The target was the glycine cleavage system H protein of Myxococcus xanthus.

Target sequence: MADNIPGDLKYTREHEWARVQGTSVVVGVTQHAQESLGDVVYVELPKVGSTVTEGKQFGVIESTKAVSELYSPLTGKVVKVNDGLSDNPSTVNTDPYGAGWIVEIEPSDPKQVDGLMDAAAYTALLQNS

Starting antibody Fv, numbered sequentially along each chain: VH: QVQLVQSGAEVKKPGASVKVSCKASGYDAIYGEIHWVRQAPGQGLEWMGYILMSKGKTKYNEKFRGKATMTSDTSASTAYMELSSLRSDDTAVYYCARNRHFEAYFAYWGQGTTVTVSS VL: DIVMTQSPSTLSASVGDRVTITCKASQDIGNELAWYQQKPGKAPKLLISDATSLQSGVPSRFSGSGSGTEFTLTISSLQPDDFATYFCQQYDSLPLTFGQGTKLEIK

Backbone model:
Amino acid sequence: MADNIPGDLKYTREHEWARVQGTSVVVGVTQHAQESLGDVVYVELPKVGSTVTEGKQFGVIESTKAVSELYSPLTGKVVKVNDGLSDNPSTVNTDPYGAGWIVEIEPSDPKQVDGLMDAAAYTALLQNS
Amino acid sequence: QVQLVQSGAEVKKPGASVKVSCKASGYDAIYGEIHWVRQAPGQGLEWMGYILMSKGKTKYNEKFRGKATMTSDTSASTAYMELSSLRSDDTAVYYCARNRHFEAYFAYWGQGTTVTVSS
Amino acid sequence: DIVMTQSPSTLSASVGDRVTITCKASQDIGNELAWYQQKPGKAPKLLISDATSLQSGVPSRFSGSGSGTEFTLTISSLQPDDFATYFCQQYDSLPLTFGQGTKLEIK
């Protein structure tokens, strides 16, 4: 469905989603993003232990027709990356909210999540683009 | 608000080179792709390629490989396109253009740079 | 390379007319087509993406239709501001390619 926007996630205007899991946040790209990119062929993952900064690049996603930065929704430390994307980057296309996750970040301040868009706000963003 | 401001018109002789600049401003100006599109007088639009600003990674339309060289300077938020070994049929308006994140069509365009090659 | 063929090359019309511009792709591109308007001395302006999606701020008299290999841009009631050149662009695959343009002139 063109408007698949899970209600329990947070979102950015750069078309990333965030799922809170205990003290960490799992991040990926939305259904809208993967549709816009087309077939994903490569994902540059950050190093575990590195620092990411809200609104700054943490990685790169490459499709058959485009190369785009991945922006961090929040500031923190990378605690896990989806190594499976090295072998199967197309998982971003087929399961963007599940197996297509990209990075897990431990936020420097957990309150940062409160500044992200909810599903209603993200839906409104897509309708006004 | 995204803005793309290009360098001014150039008049060159055949065999010379020219370097056109495209300064990005507005939101995160050092990220994203800058595409280059040319339009010869009275003609349509031709996509020349792009550069990913932050990484300097390029993709060229094969038609322009060897003719055009795309670079970026992130400290200046500026993309460059150099045209070498100019010929009269390189006379055109050259646009830089930017897509919205993850898109492959252009919401933002520079004002264009006219390059005239004449003897 | 995917060849985009526009027709007609030039279209003469009067204010109030309904006009249709056609774009044909040399292979199936799904809905991955954009339409642009360009006035003399100006950069192109994005009107429509994904064959049918009207960009914010573009008047509702503009509409797009089609999929696969044949696409149309329709202006339901032509206004003075609409006299310009129109281009389609495919983005199904690289290189990105444009139609040669349709010049819409006042009759």
């Amino acid at each position: 469905m063109a408007d698949n926007i899970p209600g329990d996630l947070k979102y950015t205007r750069e078309h990333e989603w965030a799922r809170v899991q205990g003290t960490s946040v799992v991040v990926g790209v939305t259904q809208h993003a993967q549709e816009s990119l087309g077939d994903v062929v490569y994902v540059e993952l950050p190093k575990v232990g590195s620092t990411v900064t809200e609104g700054k690049q943490f990685g790169v996603i490459e499709s058959t027709k485009a190369v785009s930065e991945l922006y961090s929704p929040l500031t923190g430390k990378v605690v896990k990356v989806n190594d499976g994307l090295s072998d199967n980057p197309s998982t971003v296309n087929t399961d963007p909210y599940g197996a297509g996750w990209i990075v897990e970040i431990e936020p420097s301040d957990p309150k940062q999540v409160d500044g992200l868009m909810d599903a209603a706000a993200y839906t409104a963003l897509l309708q006004n683009s | 608000q995204v803005q793309l401001v290009q360098s001014g018109a150039e008049v060159k002789k055949p065999g010379a080179s020219v370097k056109v600049s495209c300064k990005a401003s507005g939101y995160d100006a050092i990220y994203g792709e800058i595409h280059w599109v040319r339009q010869a007088p009275g003609q349509g639009l031709e996509w020349m390629g792009y550069i990913l600003m932050s990484k300097g990674k390029t993709k060229y339309n094969e038609k322009f490989r060897g003719k055009a060289t795309m670079t970026s300077d992130t400290s200046a938020s500026t993309a460059y396109m150099e045209l070498s070994s100019l010929r009269s049929d390189d006379t055109a308006v050259y646009y830089c253009a930017r897509n919205r994140h993850f898109e492959a069509y252009f919401a933002y365009w520079g004002q264009g740079t006219t390059v005239t090659v004449s003897s | 390379d995917i060849v985009m063929t526009q027709s007609p090359s030039t279209l003469s019309a009067s204010v109030g007319d309904r006009v249709t511009i056609t774009c044909k792709a040399s292979q199936d591109i799904g809905n991955e087509l954009a339409w642009y308007q360009q006035k003399p001395g100006k950069a192109p302006k994005l009107l429509i993406s994904d064959a049918t999606s009207l960009q914010s701020g573009v008047p509702s008299r503009f509409s797009g239709s089609g999929s696969g290999t044949e696409f149309t841009l329709t202006i339901s009631s032509l206004q003075p501001d609409d006299f310009a050149t129109y281009f389609c662009q495919q983005y199904d695959s690289l290189p990105l390619t444009f139609g040669q343009g349709t010049k819409l002139e006042i009759k």

All structures, and all judgments of whether a mutation helped, harmed or left binding alone, were computed rather than measured.

The first mutant changed VH Ser54, which hydrogen-bonded to target Glu69, to Tyr, and VL Leu94, which lay against target Lys65, to Ser. It was a poorer predicted binder, and the starting Fv remained the working design. VH Tyr54 rested on target Gln57, while VL Ser94 only grazed target Thr64. Losing both a hydrogen bond and nonpolar cover for the lysine probably outweighed the new contact.

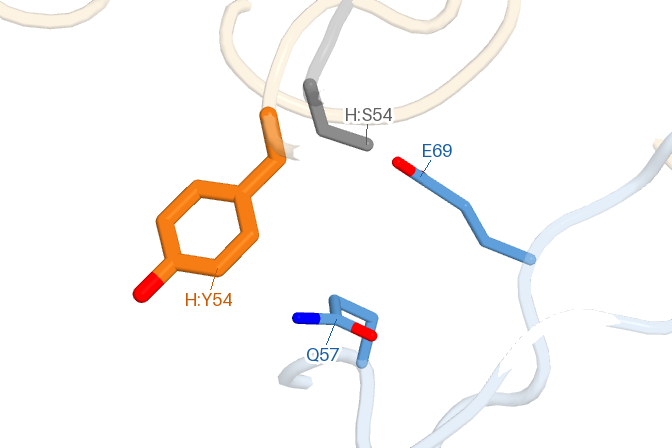
VH Ser54 to Tyr near target Gln57 and Glu69, with the old side chain gray, the new one orange and target residues blue. Dashes in these pictures mark polar contacts in a single prediction; the discussion ignores those that don't recur across predictions.

VH Tyr31 to Arg was paired with VL Leu96 to Phe. The tyrosine had touched target Lys56, Gln57, Glu69 and Tyr71; the leucine had no stable contact. This better predicted binder became the working design. VH Arg31 still met target Tyr71 and added a salt bridge to Glu14 and a hydrogen bond to the Gly55 backbone, while VL Phe96 reached target Lys65. Charge pairing, added packing or both could explain the gain.

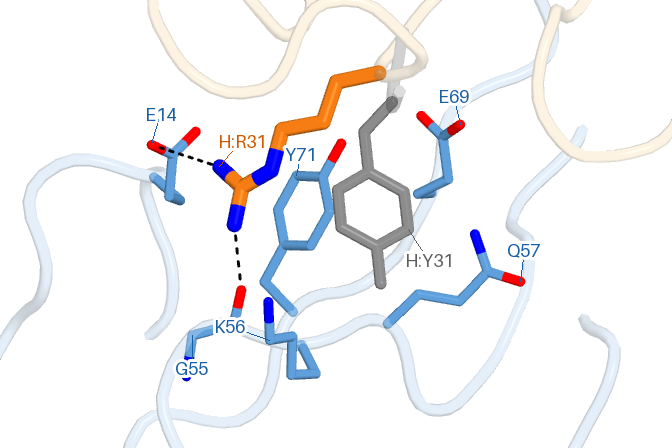
VH Tyr31 to Arg, with target Glu14, Gly55 and Tyr71.

Next came VH Leu52 to Ile and VH Lys59 to His. The leucine had lain across target Val67 and Glu69, and the lysine had brushed Glu62. The result, a far poorer predicted binder, was discarded. VH Ile52 retained only target Val67, VH His59 made no lasting contact, and VH Tyr50 lost target Ala66. Isoleucine branches closer to the backbone and may have fitted badly, although neither mutation was tested alone.

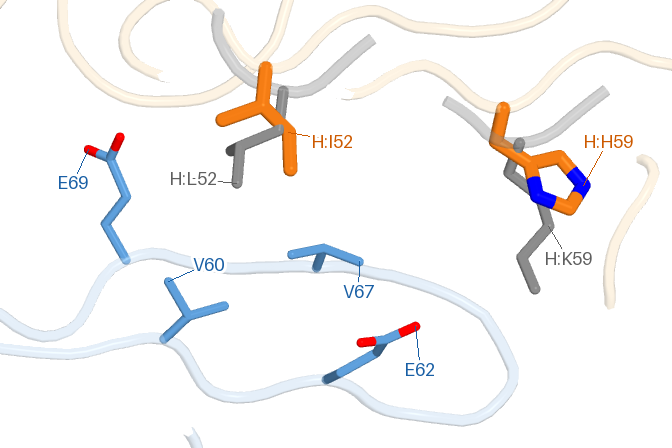
VH Leu52 to Ile and Lys59 to His, with target Glu62, Val67 and Glu69.

VH Glu33 to Leu was combined with VH His101 to Trp. The old residues had hydrogen-bonded to the target backbone at Val67 and Glu69, respectively, and the histidine also touched Glu14 and Tyr71. Predicted binding was essentially unchanged, and neither mutation was kept. VH Leu33 leaned on target Val67 and VH Trp101 on target His15, so new packing perhaps offset the lost hydrogen bonds.

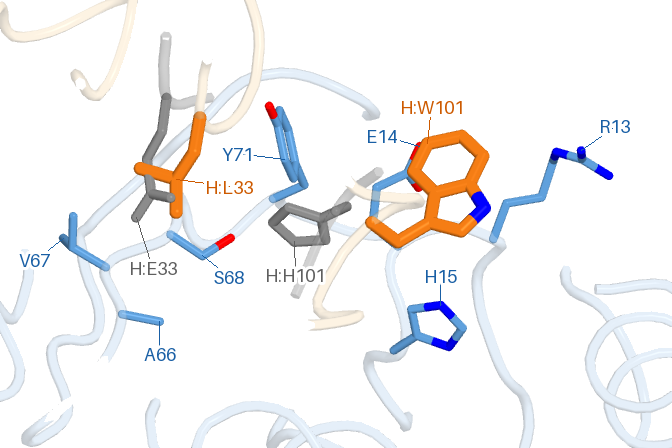
VH Glu33 to Leu and His101 to Trp, with target Glu14, His15, Val67 and Tyr71.

Another mutant carried VH Glu33 to Ile, at the same backbone contact, and VH Lys55 to His. The lysine had formed a salt bridge with target Glu44, hydrogen-bonded to Gln57 and touched Val60. The pair gave a poorer predicted binder and was dropped. VH Ile33 met target Val67, and VH His55 hydrogen-bonded to target Glu44. Histidine is mostly neutral, so weaker charge pairing was a plausible cause. Despite some new contacts elsewhere, VH Phe102 also lost target Val29 and Ile61.

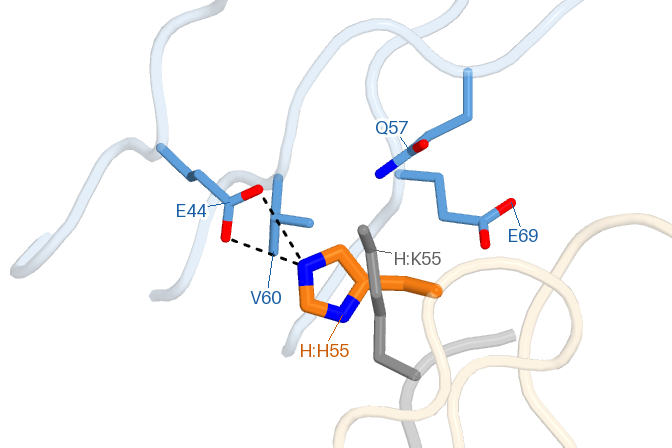
VH Lys55 to His, with target Glu44, Gln57 and Val60.

VH Lys57 to Ile and VH Ala104 to Ser followed. The lysine had paired with target Glu62 and rested on Val67; the alanine had no regular partner. The mutant was a better predicted binder, and both mutations were carried forward. VH Ile57 kept target Val67 without the salt bridge, while VH Ser104 skimmed target Ser36 and Lys65. A nonpolar neighbor may have suited the valine better, though the serine could also have contributed.

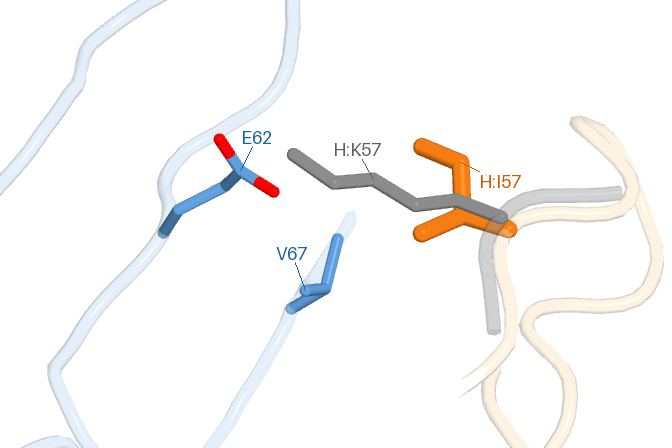
VH Lys57 to Ile, with target Glu62 and Val67.

VH Glu33 to Phe and VH His101 to Phe then replaced the hydrogen-bond partners of target Val67 and of target Glu14 and Glu69, respectively. A far poorer predicted binder resulted, and the working design stood. The complex could not be modelled reliably, leaving no contacts to explain the loss.

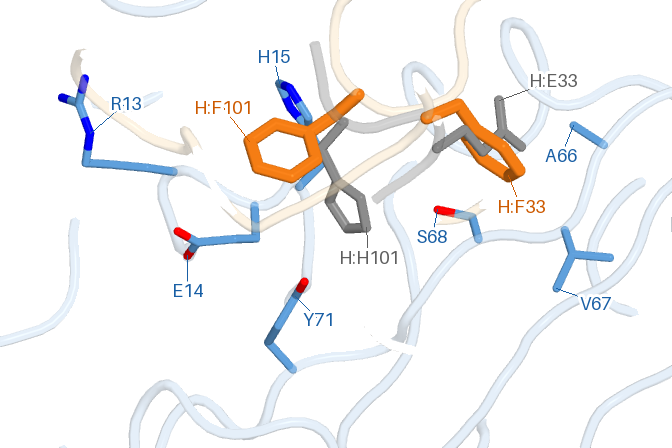
VH Glu33 to Phe and His101 to Phe, with target Glu14, Val67 and Tyr71.

VH Glu33, still bonded to the target Val67 backbone, was changed to Thr, and VH Arg100, which had no persistent contact, to His. Both entered the working design, as the mutant was a better predicted binder. VH Thr33 scarcely reached target Val67 and VH His100 stayed unengaged, but VH Glu103 gained hydrogen bonds to target His32 and Ser36. The benefit may therefore have been indirect, through a shift in CDR-H3.

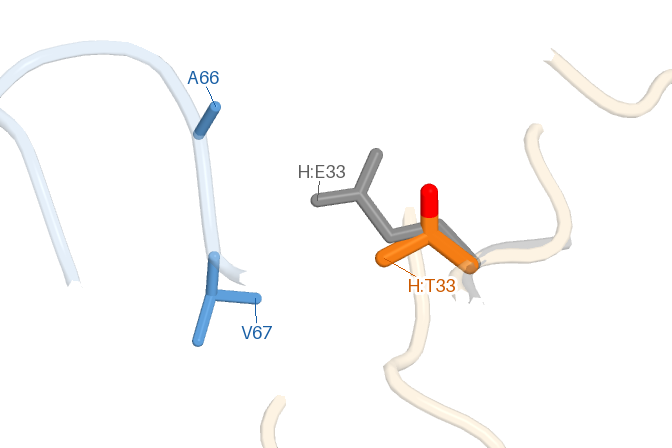
VH Glu33 to Thr, with target Ala66 and Val67.

VH Arg31 to Tyr was tested with VH Tyr50 to Phe. The arginine had engaged target Glu14, Gly55 and Tyr71, and the old tyrosine had covered Ala66 and Val67. This was a comparable predicted binder and was not adopted. VH Tyr31 lay against target Glu69 and Tyr71, and VH Phe50 preserved its predecessor's contacts. Ring packing apparently could stand in for the arginine's polar bonds, and the VH Tyr50 hydroxyl seemed dispensable.

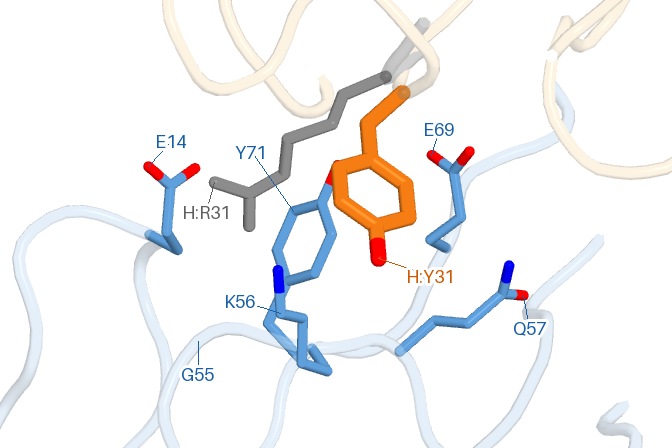
VH Arg31 to Tyr, with target Glu14, Gly55, Glu69 and Tyr71.

In CDR-H3, VH Phe102 to Leu accompanied VH Glu103 to Gln. The ring had nestled among target His15, Val29, Ala33, Leu37, Ile61 and Ser68, and the glutamate had bonded to His32 and Ser36. The mutant was set aside as a poorer predicted binder. VH Leu102 reached only target His15, Ala33 and Leu37, VH Gln103 lost the hydrogen bonds, and VH His101 released the target Glu69 backbone. An underfilled hydrophobic pocket and weaker polar anchoring were both likely costs.

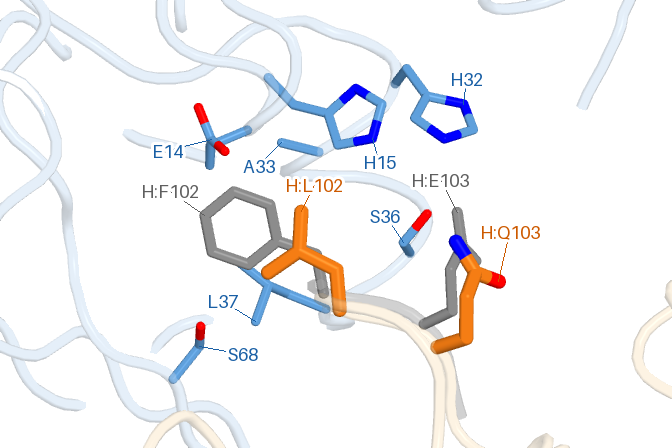
VH Phe102 to Leu and Glu103 to Gln, with target His15, His32, Ala33, Ser36 and Leu37.

VH Arg31 to Tyr, beside target Glu14, Gly55 and Tyr71, recurred with VH Met53 to Pro, at a position without stable contacts. The mutant was neither a better nor a poorer predicted binder and was not retained. VH Tyr31 again met target Glu69 and Tyr71, VH Pro53 remained unengaged, and VH Phe102 added target Leu70. CDR-H2 appeared to tolerate proline's backbone constraint.

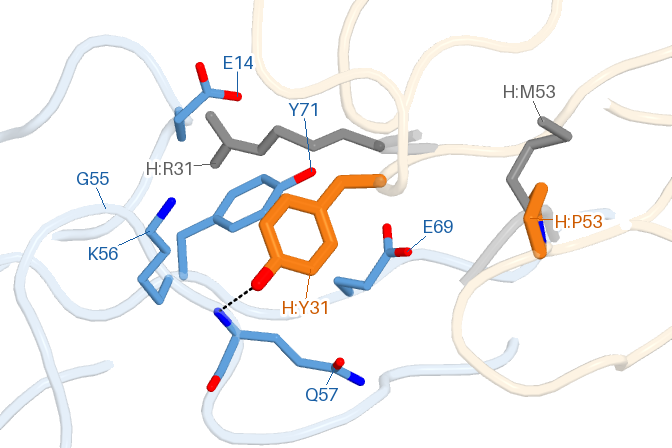
VH Arg31 to Tyr and Met53 to Pro, with target Glu14, Glu69 and Tyr71.

VH His101 to Trp was next joined by VL Tyr91 to Asp. The histidine had contacted target Glu14, Tyr71 and the Glu69 backbone; the tyrosine's backbone had hydrogen-bonded to target Lys65. This poorer predicted binder was rejected. VH Trp101 bonded to the target Arg13 backbone and touched Glu14, His15 and Tyr71, and VL Asp91 kept the backbone bond. However, VH Ile57 lost target Val67, VH Phe102 lost target Val29, and VH Asp28 approached the like-charged target Glu14. Since the tryptophan had been tolerated earlier, the new aspartate or the changed background may have mattered.

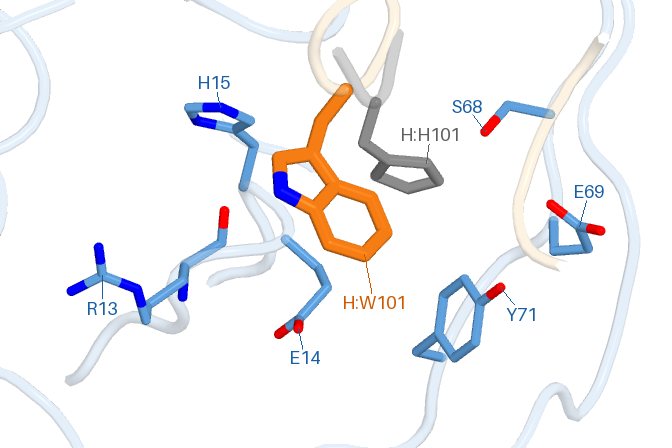
VH His101 to Trp, with target Arg13, Glu14, His15, Glu69 and Tyr71.

A further mutant combined VH Arg31 to Tyr, replacing the salt-bridge partner of target Glu14, with VL Phe96 to Trp, replacing the ring against target Lys65. It proved a poorer predicted binder and was not kept. VH Tyr31 settled as before, VL Trp96 still touched the lysine, and VH Asp28 neared target Glu14. Because the tyrosine had been tolerated in other pairs, the bulkier indole and charge repulsion were likelier causes.

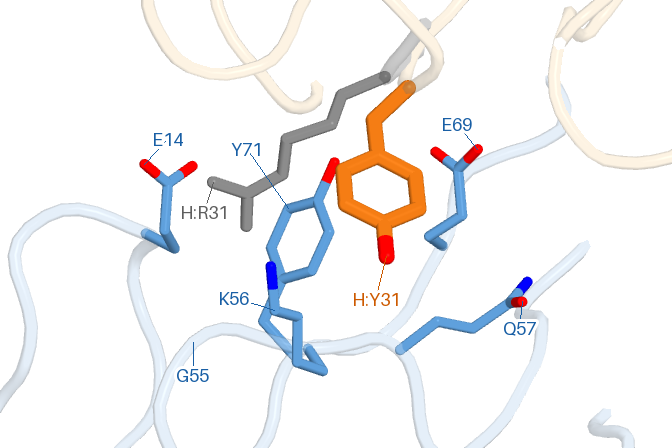
VH Arg31 to Tyr, shown among target Glu14, Glu69 and Tyr71.

VL Tyr91 to Glu and VL Phe96 to Leu altered residues that held target Lys65 by a backbone hydrogen bond and by packing, respectively. The mutant was a poorer predicted binder, leaving the working design unchanged. VL Glu91 kept the bond, but VL Leu96 fell out of contact. VH Phe102 also lost target Val29, and VH Glu103 its bond to target His32. Either mutation could have been responsible: leucine seemed too short, and both mutants with an acid at VL position 91 fared poorly.

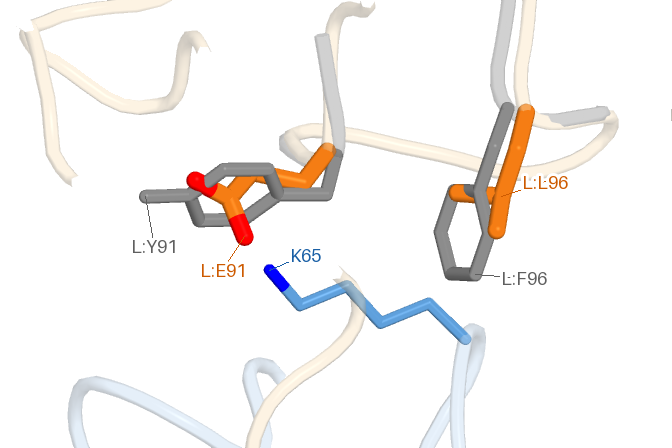
VL Tyr91 to Glu and Phe96 to Leu, with target Lys65.

The best design, a far better predicted binder than the starting Fv, carried VH Tyr31 to Arg, Glu33 to Thr, Lys57 to Ile, Arg100 to His and Ala104 to Ser, plus VL Leu96 to Phe.

Its sequence: VH: QVQLVQSGAEVKKPGASVKVSCKASGYDAIRGTIHWVRQAPGQGLEWMGYILMSKGITKYNEKFRGKATMTSDTSASTAYMELSSLRSDDTAVYYCARNHHFESYFAYWGQGTTVTVSS VL: DIVMTQSPSTLSASVGDRVTITCKASQDIGNELAWYQQKPGKAPKLLISDATSLQSGVPSRFSGSGSGTEFTLTISSLQPDDFATYFCQQYDSLPFTFGQGTKLEIK

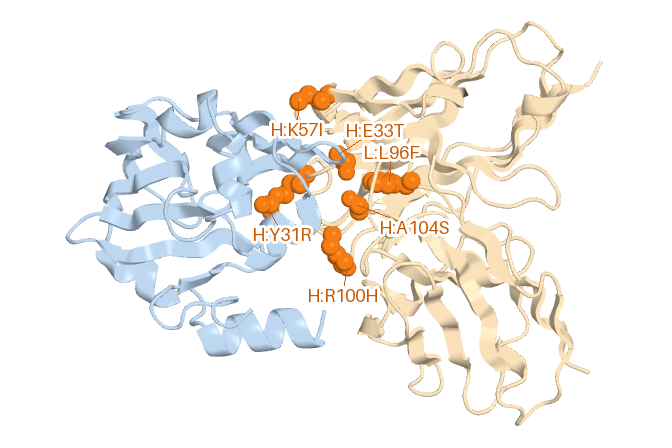
The final complex, with the target pale blue, the binder pale orange and side chains that differ from the start as orange spheres.

Although paired mutations left individual contributions uncertain, the predictions favored an aromatic VH Phe102 in the target's hydrophobic pocket, flanked by hydrogen bonds from VH His101 and Glu103. Around target Val67, they favored a ring at VH position 50, nonpolar VH Leu52 and Ile57, and a small VH Thr33. Target Glu44 was matched by a positive VH Lys55, and target Glu69 by the VH Ser54 hydroxyl, while VH position 31 accepted Arg or Tyr. Target Lys65 was best enclosed by VL Leu94 and Phe96, with a salt bridge from VL Glu32. The predictions disfavored mutants that shrank VH Phe102 or VL Leu94, resized VL Phe96, made VL position 91 acidic, put Ile at VH position 52, or placed Phe at both VH positions 33 and 101.